# Tuning a helical minibinder against Rickettsia conorii RC1301

The starting design was a 90-residue minibinder that laid its first two helices against the C-terminal helix and tail of its target, the UPF0235 protein RC1301 from Rickettsia conorii. All structures and binding outcomes described here were computed, and none came from an experiment.

Target sequence: MDKFYNYNSSSHQALLSFKVKPNSKQNLISNFVIINNIPYLKLSIKAIPEQGKANEEIINYLAKEWKLSRSNIEIIKGHTHSLKTILIKNINEDYLNLIINSYIK

Starting binder sequence: GEEELREILQEALRFVRRFLAEASSSDVPPERFAEAARRVLRAKDRVEAALRREGETDPQRIRQRLAAEGLRALRSMGFRLPAEAEALLQ

Here is the predicted structure of the unmutated complex.
């Protein structure tokens, strides 16, 4: 479980890896895929892959889907790449575990 | 098969998660919210094990079984469930 995300219990922050497919039919989180021993959560996004549009839609979608504040979600790596690292601030680890387990096959 | 069972359980778990997030996100002490999340995950594990022992294959029964057990875990912690969730426990 601890390999699907990195969690800092003193700051209540998590790092998650995503594999993003822009220009998709629908916004959808599906399941994890392992790339070079790193689990990436697959995420389809309707927005075209223009910088800013897809990234903004990712944040909005995750905020809605996981009931998080948009201001607590930040893309910190991969702004122009399909493989992204996303920081989630102010999140309870047990809630995060519940989220993550709903996408593990 | 196995892949279908896991997908149905994942869907049901996400369904229960939404009620936890809606019912408790602003007013619940952090430890009580954390315990509710842990209990929902334990309910998922128990239900999955039971379904495998029973050989249950009906998607509706699988979905309803986990949803009911997860929602009961939330209610036992004192979380208020909306009417549509209470209907699933009937």

On binder helix 1, Glu3, Arg6 and Glu7 gathered around the target's terminal Lys105. Gln10, Leu13, Arg14 and Arg17 followed the target's tail and helix from Ile104 back to Tyr95, and Ala21 lay against target Lys67 and Tyr95. From helix 2, Phe33, Ala34, Ala37, Arg38, Val40 and Leu41 covered the target between Asn92 and Asn101.

Every mutation was made in the binder. Each variant was compared with the working design, meaning the best design found up to that point.

## Helix 1 along the target's C-terminal helix

The first variant, p.Gln10Asp/p.Ala21Leu/p.Ala73Gly/p.Ser76Glu, was predicted to diminish binding sharply. Gln10 had hydrogen-bonded to the backbone of target Ile104, and Ala21 had fitted against target Lys67 and Tyr95, while positions 73 and 76 in helix 3 had no lasting contact. The variant could not be placed reliably on the target. A new charge near the target's backbone or extra bulk at position 21 may have interfered, but the mutations could not be judged separately.

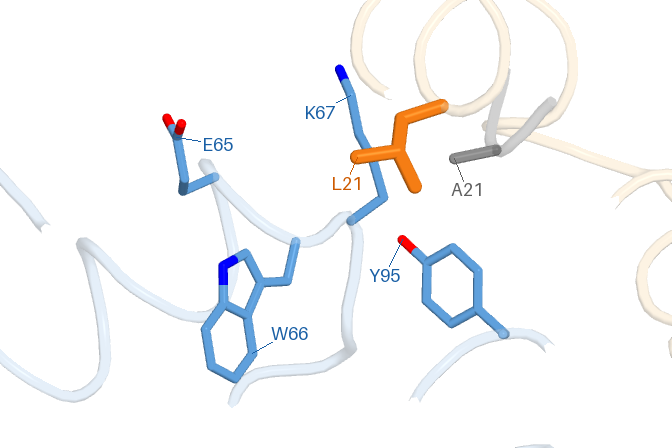
The p.Ala21Leu mutation, with the old side chain in gray, the new one in orange, and target Glu65, Trp66, Lys67 and Tyr95 in blue. Here and below, any dashes link polar atoms that lie close in one sampled model; the text follows the consensus of the predictions, so the two can differ.

The conservative mutation p.Arg17Lys also greatly diminished predicted binding. Arg17 had formed a salt bridge with target Glu65, hydrogen-bonded to that residue's backbone and to Ser102, and rested on Tyr95, Leu98 and Ile99. With lysine, no dependable binding mode emerged. Lysine keeps the charge but lacks arginine's flat guanidinium group, so positive charge alone was apparently not enough here.

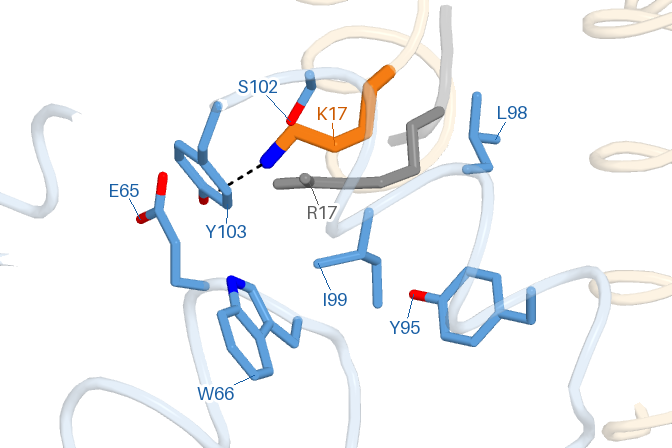
The p.Arg17Lys mutation among target Glu65, Tyr95, Leu98, Ile99 and Ser102.

Combining p.Gln10Asp/p.Arg17Phe/p.Ala21Ser/p.Ser24Val was predicted to diminish binding severely. Ser24 had made no consistent contact, but the other replaced residues had all engaged the target, and the resulting complex was too uncertain to interpret. Asp10 had now appeared in two unfavorable combinations, which made it a suspect without proving it responsible.

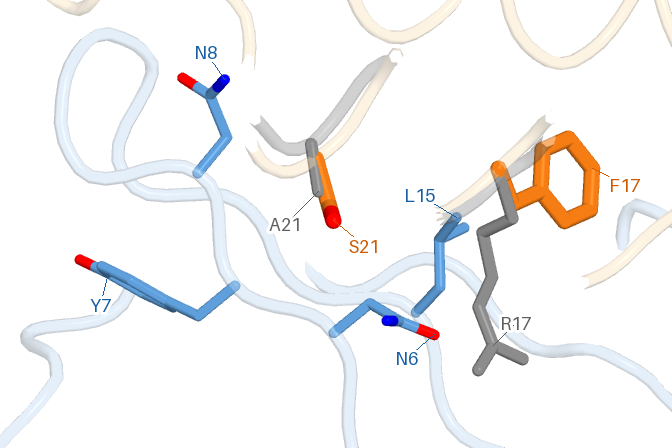
The p.Arg17Phe/p.Ala21Ser mutations, with the old binder superimposed on the new pose and target Asn6, Tyr7, Asn8 and Leu15 drawn.

With p.Gln10Asn, the computation predicted a large boost in binding, and this variant became the working design. Like glutamine, asparagine touched target Ser102 and hydrogen-bonded to the Ile104 backbone, although it no longer leaned on Tyr103. Its amide sits one methylene closer to the helix, so it may have made the same bond with less strain or flexibility. The contacts alone did not explain the size of the gain.

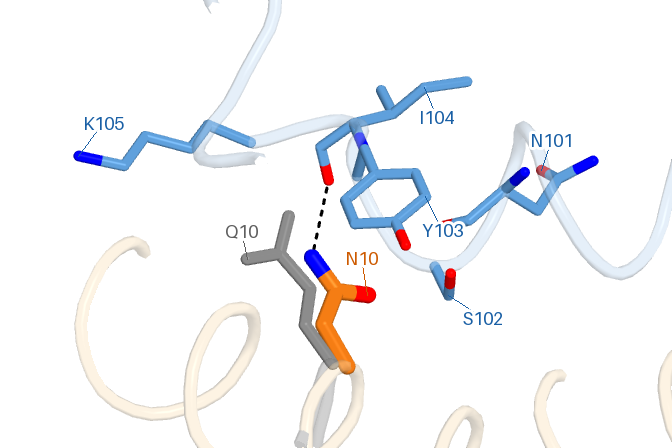
The p.Gln10Asn mutation beside target Ser102, Tyr103 and Ile104.

One helical turn along, p.Leu13Trp strongly diminished predicted binding. Leu13 had nestled against target Leu98, Asn101 and Ser102 in the middle of the interface, whereas the tryptophan variant found no convincing placement. The indole ring was probably too large for a space that suited leucine.

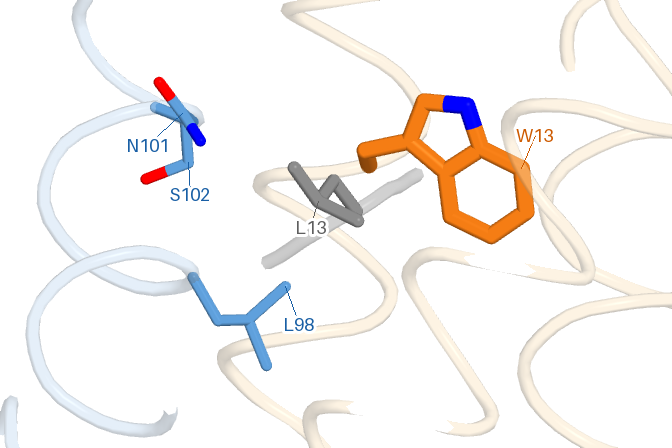
The p.Leu13Trp mutation facing target Leu98, Asn101 and Ser102.

The mutation p.Arg17Ile was predicted to boost binding and was carried forward with Asn10. In the working design, Arg17 had lain across target Tyr95, Leu98 and Ile99 and hydrogen-bonded to Ser102 and Tyr103, without its original salt bridge. Isoleucine kept only the contacts with Leu98 and Ile99, and binder Leu13 lost touch with target Asn101. A compact, branched hydrocarbon may have covered this nonpolar patch without the cost of partly burying a charge. That cost would also fit the lysine result, since lysine offers fewer hydrogen bonds than arginine in compensation.

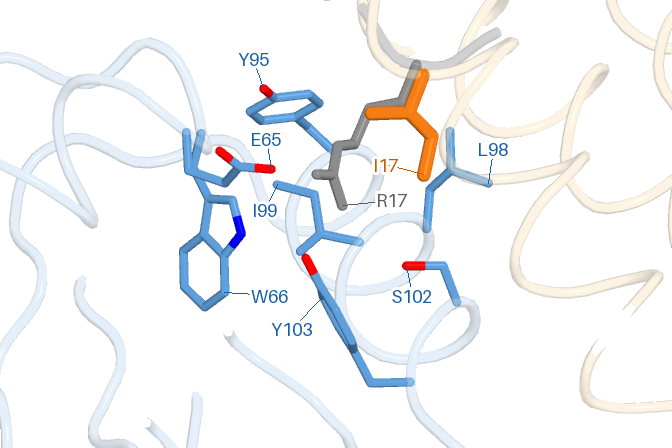
The p.Arg17Ile mutation near target Tyr95, Leu98, Ile99, Ser102 and Tyr103.

## Helix 2 and the target's tail

In helix 2, p.Ala34Gly left predicted binding essentially unchanged and was not kept. Alanine had only grazed target Asn92 and Asp94, and glycine did the same, while binder Phe33 gained a contact with Asn92. The methyl group seemed to contribute little.

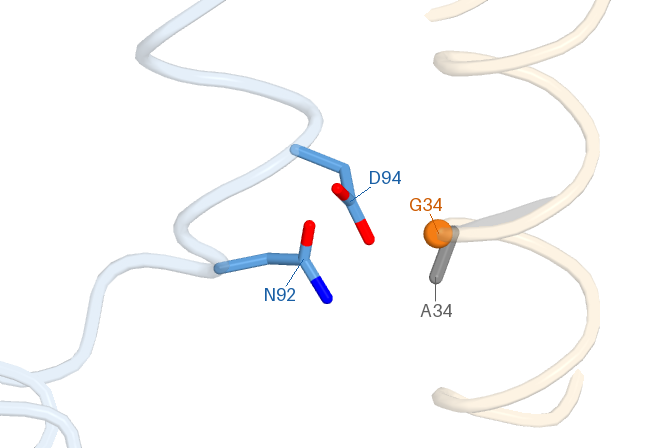
The p.Ala34Gly mutation next to target Asn92 and Asp94.

Near the start of helix 1, p.Arg6Gln made no appreciable difference to predicted binding, so Arg6 stayed. Both side chains lay against target Lys105, and binder Leu20 picked up a contact with target Tyr95. The Lys105 contact apparently did not depend on a charge at position 6.

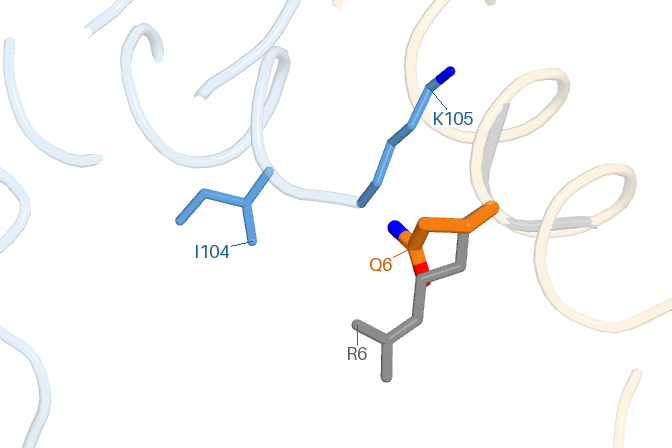
The p.Arg6Gln mutation alongside target Ile104 and Lys105.

Binding was predicted to diminish steeply with p.Asn10Leu. Leucine touched target Ser102 and Lys105, but its side chain could not replace asparagine's hydrogen bond to the Ile104 backbone. Binder Arg6 left Lys105 to bond to that backbone instead, and target Leu98 lost its contact with binder Leu13 while gaining one with Ala37. Because leucine and asparagine are broadly similar in shape, the result pointed to the importance of the polar amide.

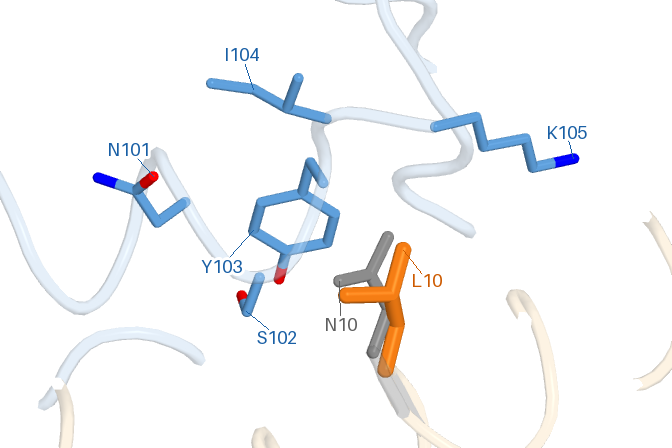
The p.Asn10Leu mutation with target Ser102, Ile104 and Lys105.

The p.Leu41Ser variant was predicted to bind about as well as the working design and was set aside. Leu41 in helix 2 had contacted target Leu98 and Asn101, whereas serine only brushed Leu98, which also lost its contact with binder Leu13. Meanwhile, binder Asn10 gained a hydrogen bond to the target's Ser102 backbone, Glu22 met target Lys67, and Phe33 met target Asn92. These gains may have offset the lost packing.

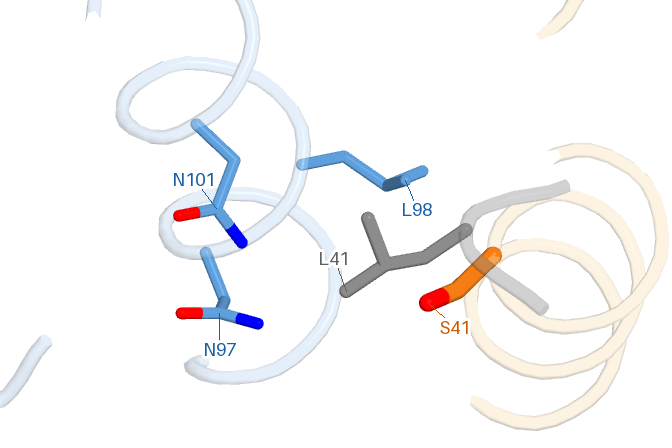
The p.Leu41Ser mutation opposite target Asn97, Leu98 and Asn101.

Predicted binding also held level with p.Phe19Gln/p.Ser24Ala/p.Ala34Gly/p.Ala36Gly, which was not adopted. Positions 19 in helix 1 and 36 in helix 2 had no persistent target contact before or after. Position 24 gave up a marginal contact with target Lys67, and position 34 still skimmed target Asn92 and Asp94. Their peripheral locations probably explained the tolerance.

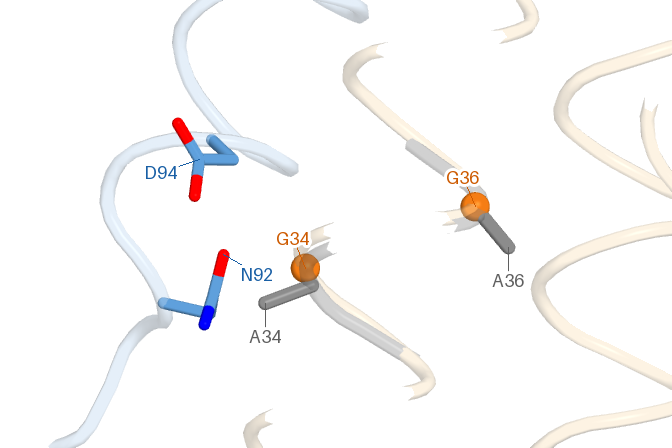
The p.Ala34Gly/p.Ala36Gly mutations with target Asn92 and Asp94.

## The backbone from target Ser102 to Ile104

Back on helix 1, p.Arg14Thr was predicted to diminish binding greatly. Arg14 had hydrogen-bonded to the backbone of target Ser102 and stretched along Ser102 and Tyr103. With threonine, the binder's position became uncertain. Carbonyls at the end of a helix often lack hydrogen-bond partners, and threonine was probably too short to reach this one as arginine had.

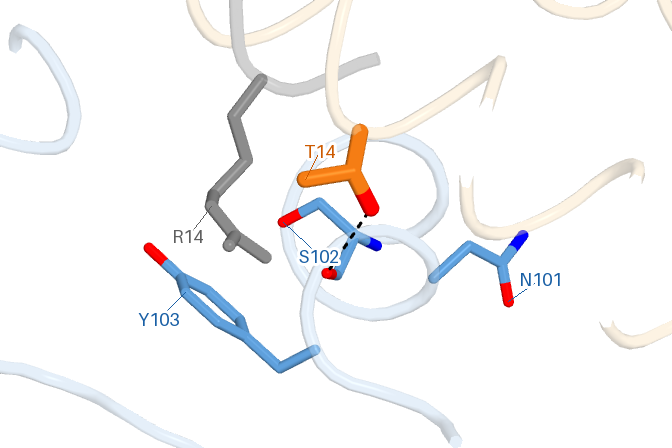
The p.Arg14Thr mutation near target Asn101, Ser102 and Tyr103.

Introducing p.Asn10Ser diminished predicted binding. Serine hydrogen-bonded to the backbone of target Ser102, giving up asparagine's packing on that residue and its bond to Ile104. The small hydroxyl seemed to settle for a nearer partner that compensated only in part.

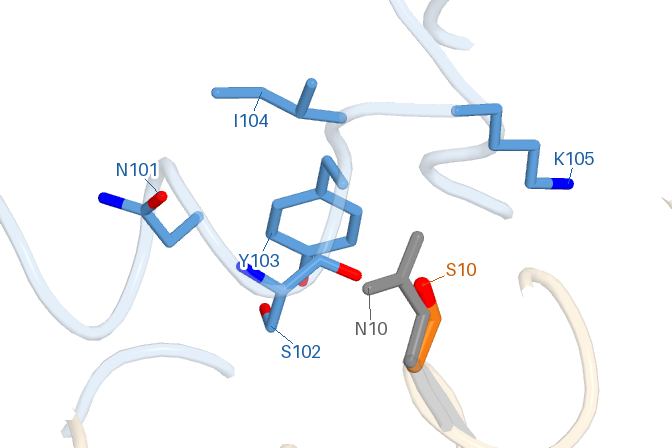
The p.Asn10Ser mutation beside target Ser102, Tyr103 and Ile104.

For p.Asn10Lys, the prediction was much diminished binding. Lysine retained a hydrogen bond to the target's Ile104 backbone, lay along Ser102, Tyr103 and Ile104, and bonded to target Asn31, as did binder Glu7. Binder Arg6, however, lost its contact with target Lys105. The richer contacts did not explain the loss, although confining a long, charged side chain may have cost more than they returned.

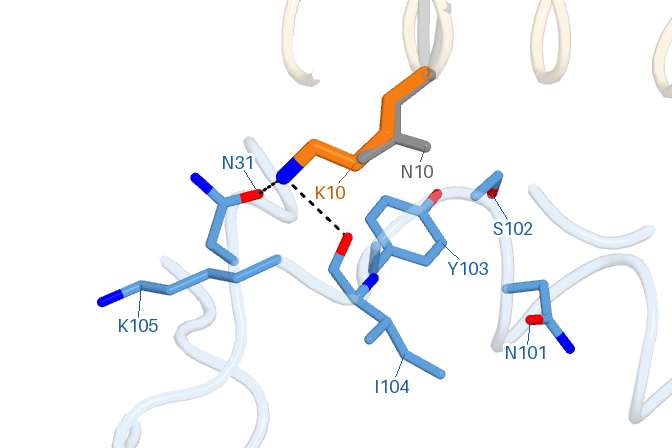
The p.Asn10Lys mutation with target Asn31, Ser102, Tyr103, Ile104 and Lys105.

Restoring the original residue through p.Asn10Gln was predicted to diminish binding, so Asn10 remained. Glutamine made the same contacts with target Ser102 and Ile104, while binder Arg6 lost target Lys105 and Phe33 gained target Asn92. The preference for asparagine thus held with either arginine or isoleucine at position 17, suggesting that side-chain length mattered as well as hydrogen bonding.

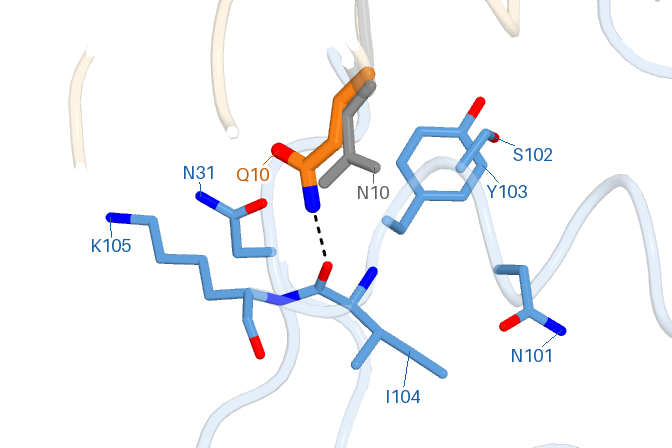
The p.Asn10Gln mutation among target Asn31, Ser102, Ile104 and Lys105.

## The rim of the interface

The combination p.Arg6Leu/p.Pro30Asp/p.Ala34Gly/p.Asp45Tyr was predicted to boost binding and became the working design. Leu6 preserved the contact with target Lys105, and Gly34 remained at the fringe of target Asn92 and Asp94. Helix 2 positions that had lacked stable contacts now formed hydrogen bonds, Asp30 to target Asn92 and Tyr45 to target Asn101. Binder Phe33 also settled against Asn92, and Ala37 against target Leu98. Broader engagement by helix 2 was a plausible explanation, but no single mutation could be credited, and only Gly34 had been tested alone, with a neutral result.

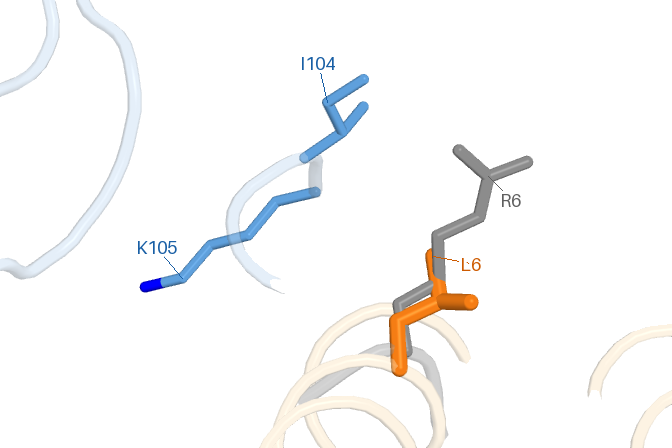
The p.Arg6Leu mutation next to target Ile104 and Lys105.

## The whole interface

The best design overall carried p.Arg6Leu/p.Gln10Asn/p.Arg17Ile/p.Pro30Asp/p.Ala34Gly/p.Asp45Tyr. Together these mutations were predicted to boost binding greatly over the starting design, and the interface was modelled with confidence.

Final binder sequence: GEEELLEILNEALRFVIRFLAEASSSDVPDERFGEAARRVLRAKYRVEAALRREGETDPQRIRQRLAAEGLRALRSMGFRLPAEAEALLQ

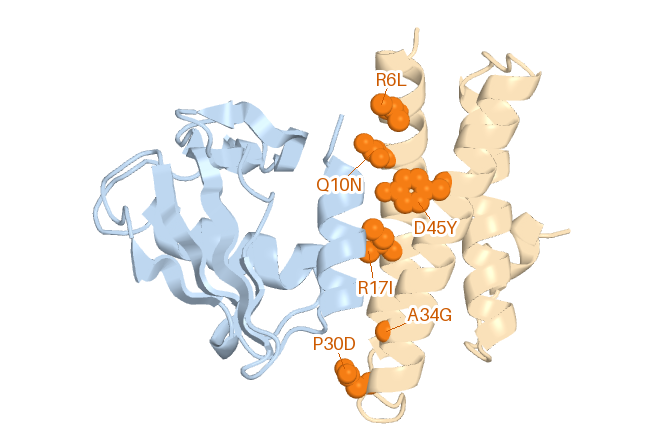
The whole final complex, with the target in pale blue, the binder in pale orange, and side chains that differ from the start as orange spheres.

The predictions favored a binder anchored by positions 10, 13, 14 and 17 on one face of helix 1. Asparagine at 10 and arginine at 14 supplied hydrogen bonds of suitable reach to the backbone of target Ile104 and Ser102. Medium-sized aliphatic residues, leucine at 13 and isoleucine at 17, covered the patch around target Leu98 and Ile99. Binder positions 6, 34 and 41 were more forgiving, and hydrogen-bonding groups at 30 and 45 were favored as part of a combination. The substitutions to avoid, according to the predictions, were leucine, lysine, serine or glutamine in place of Asn10, a bulky tryptophan at 13, a short threonine at 14, and lysine at 17.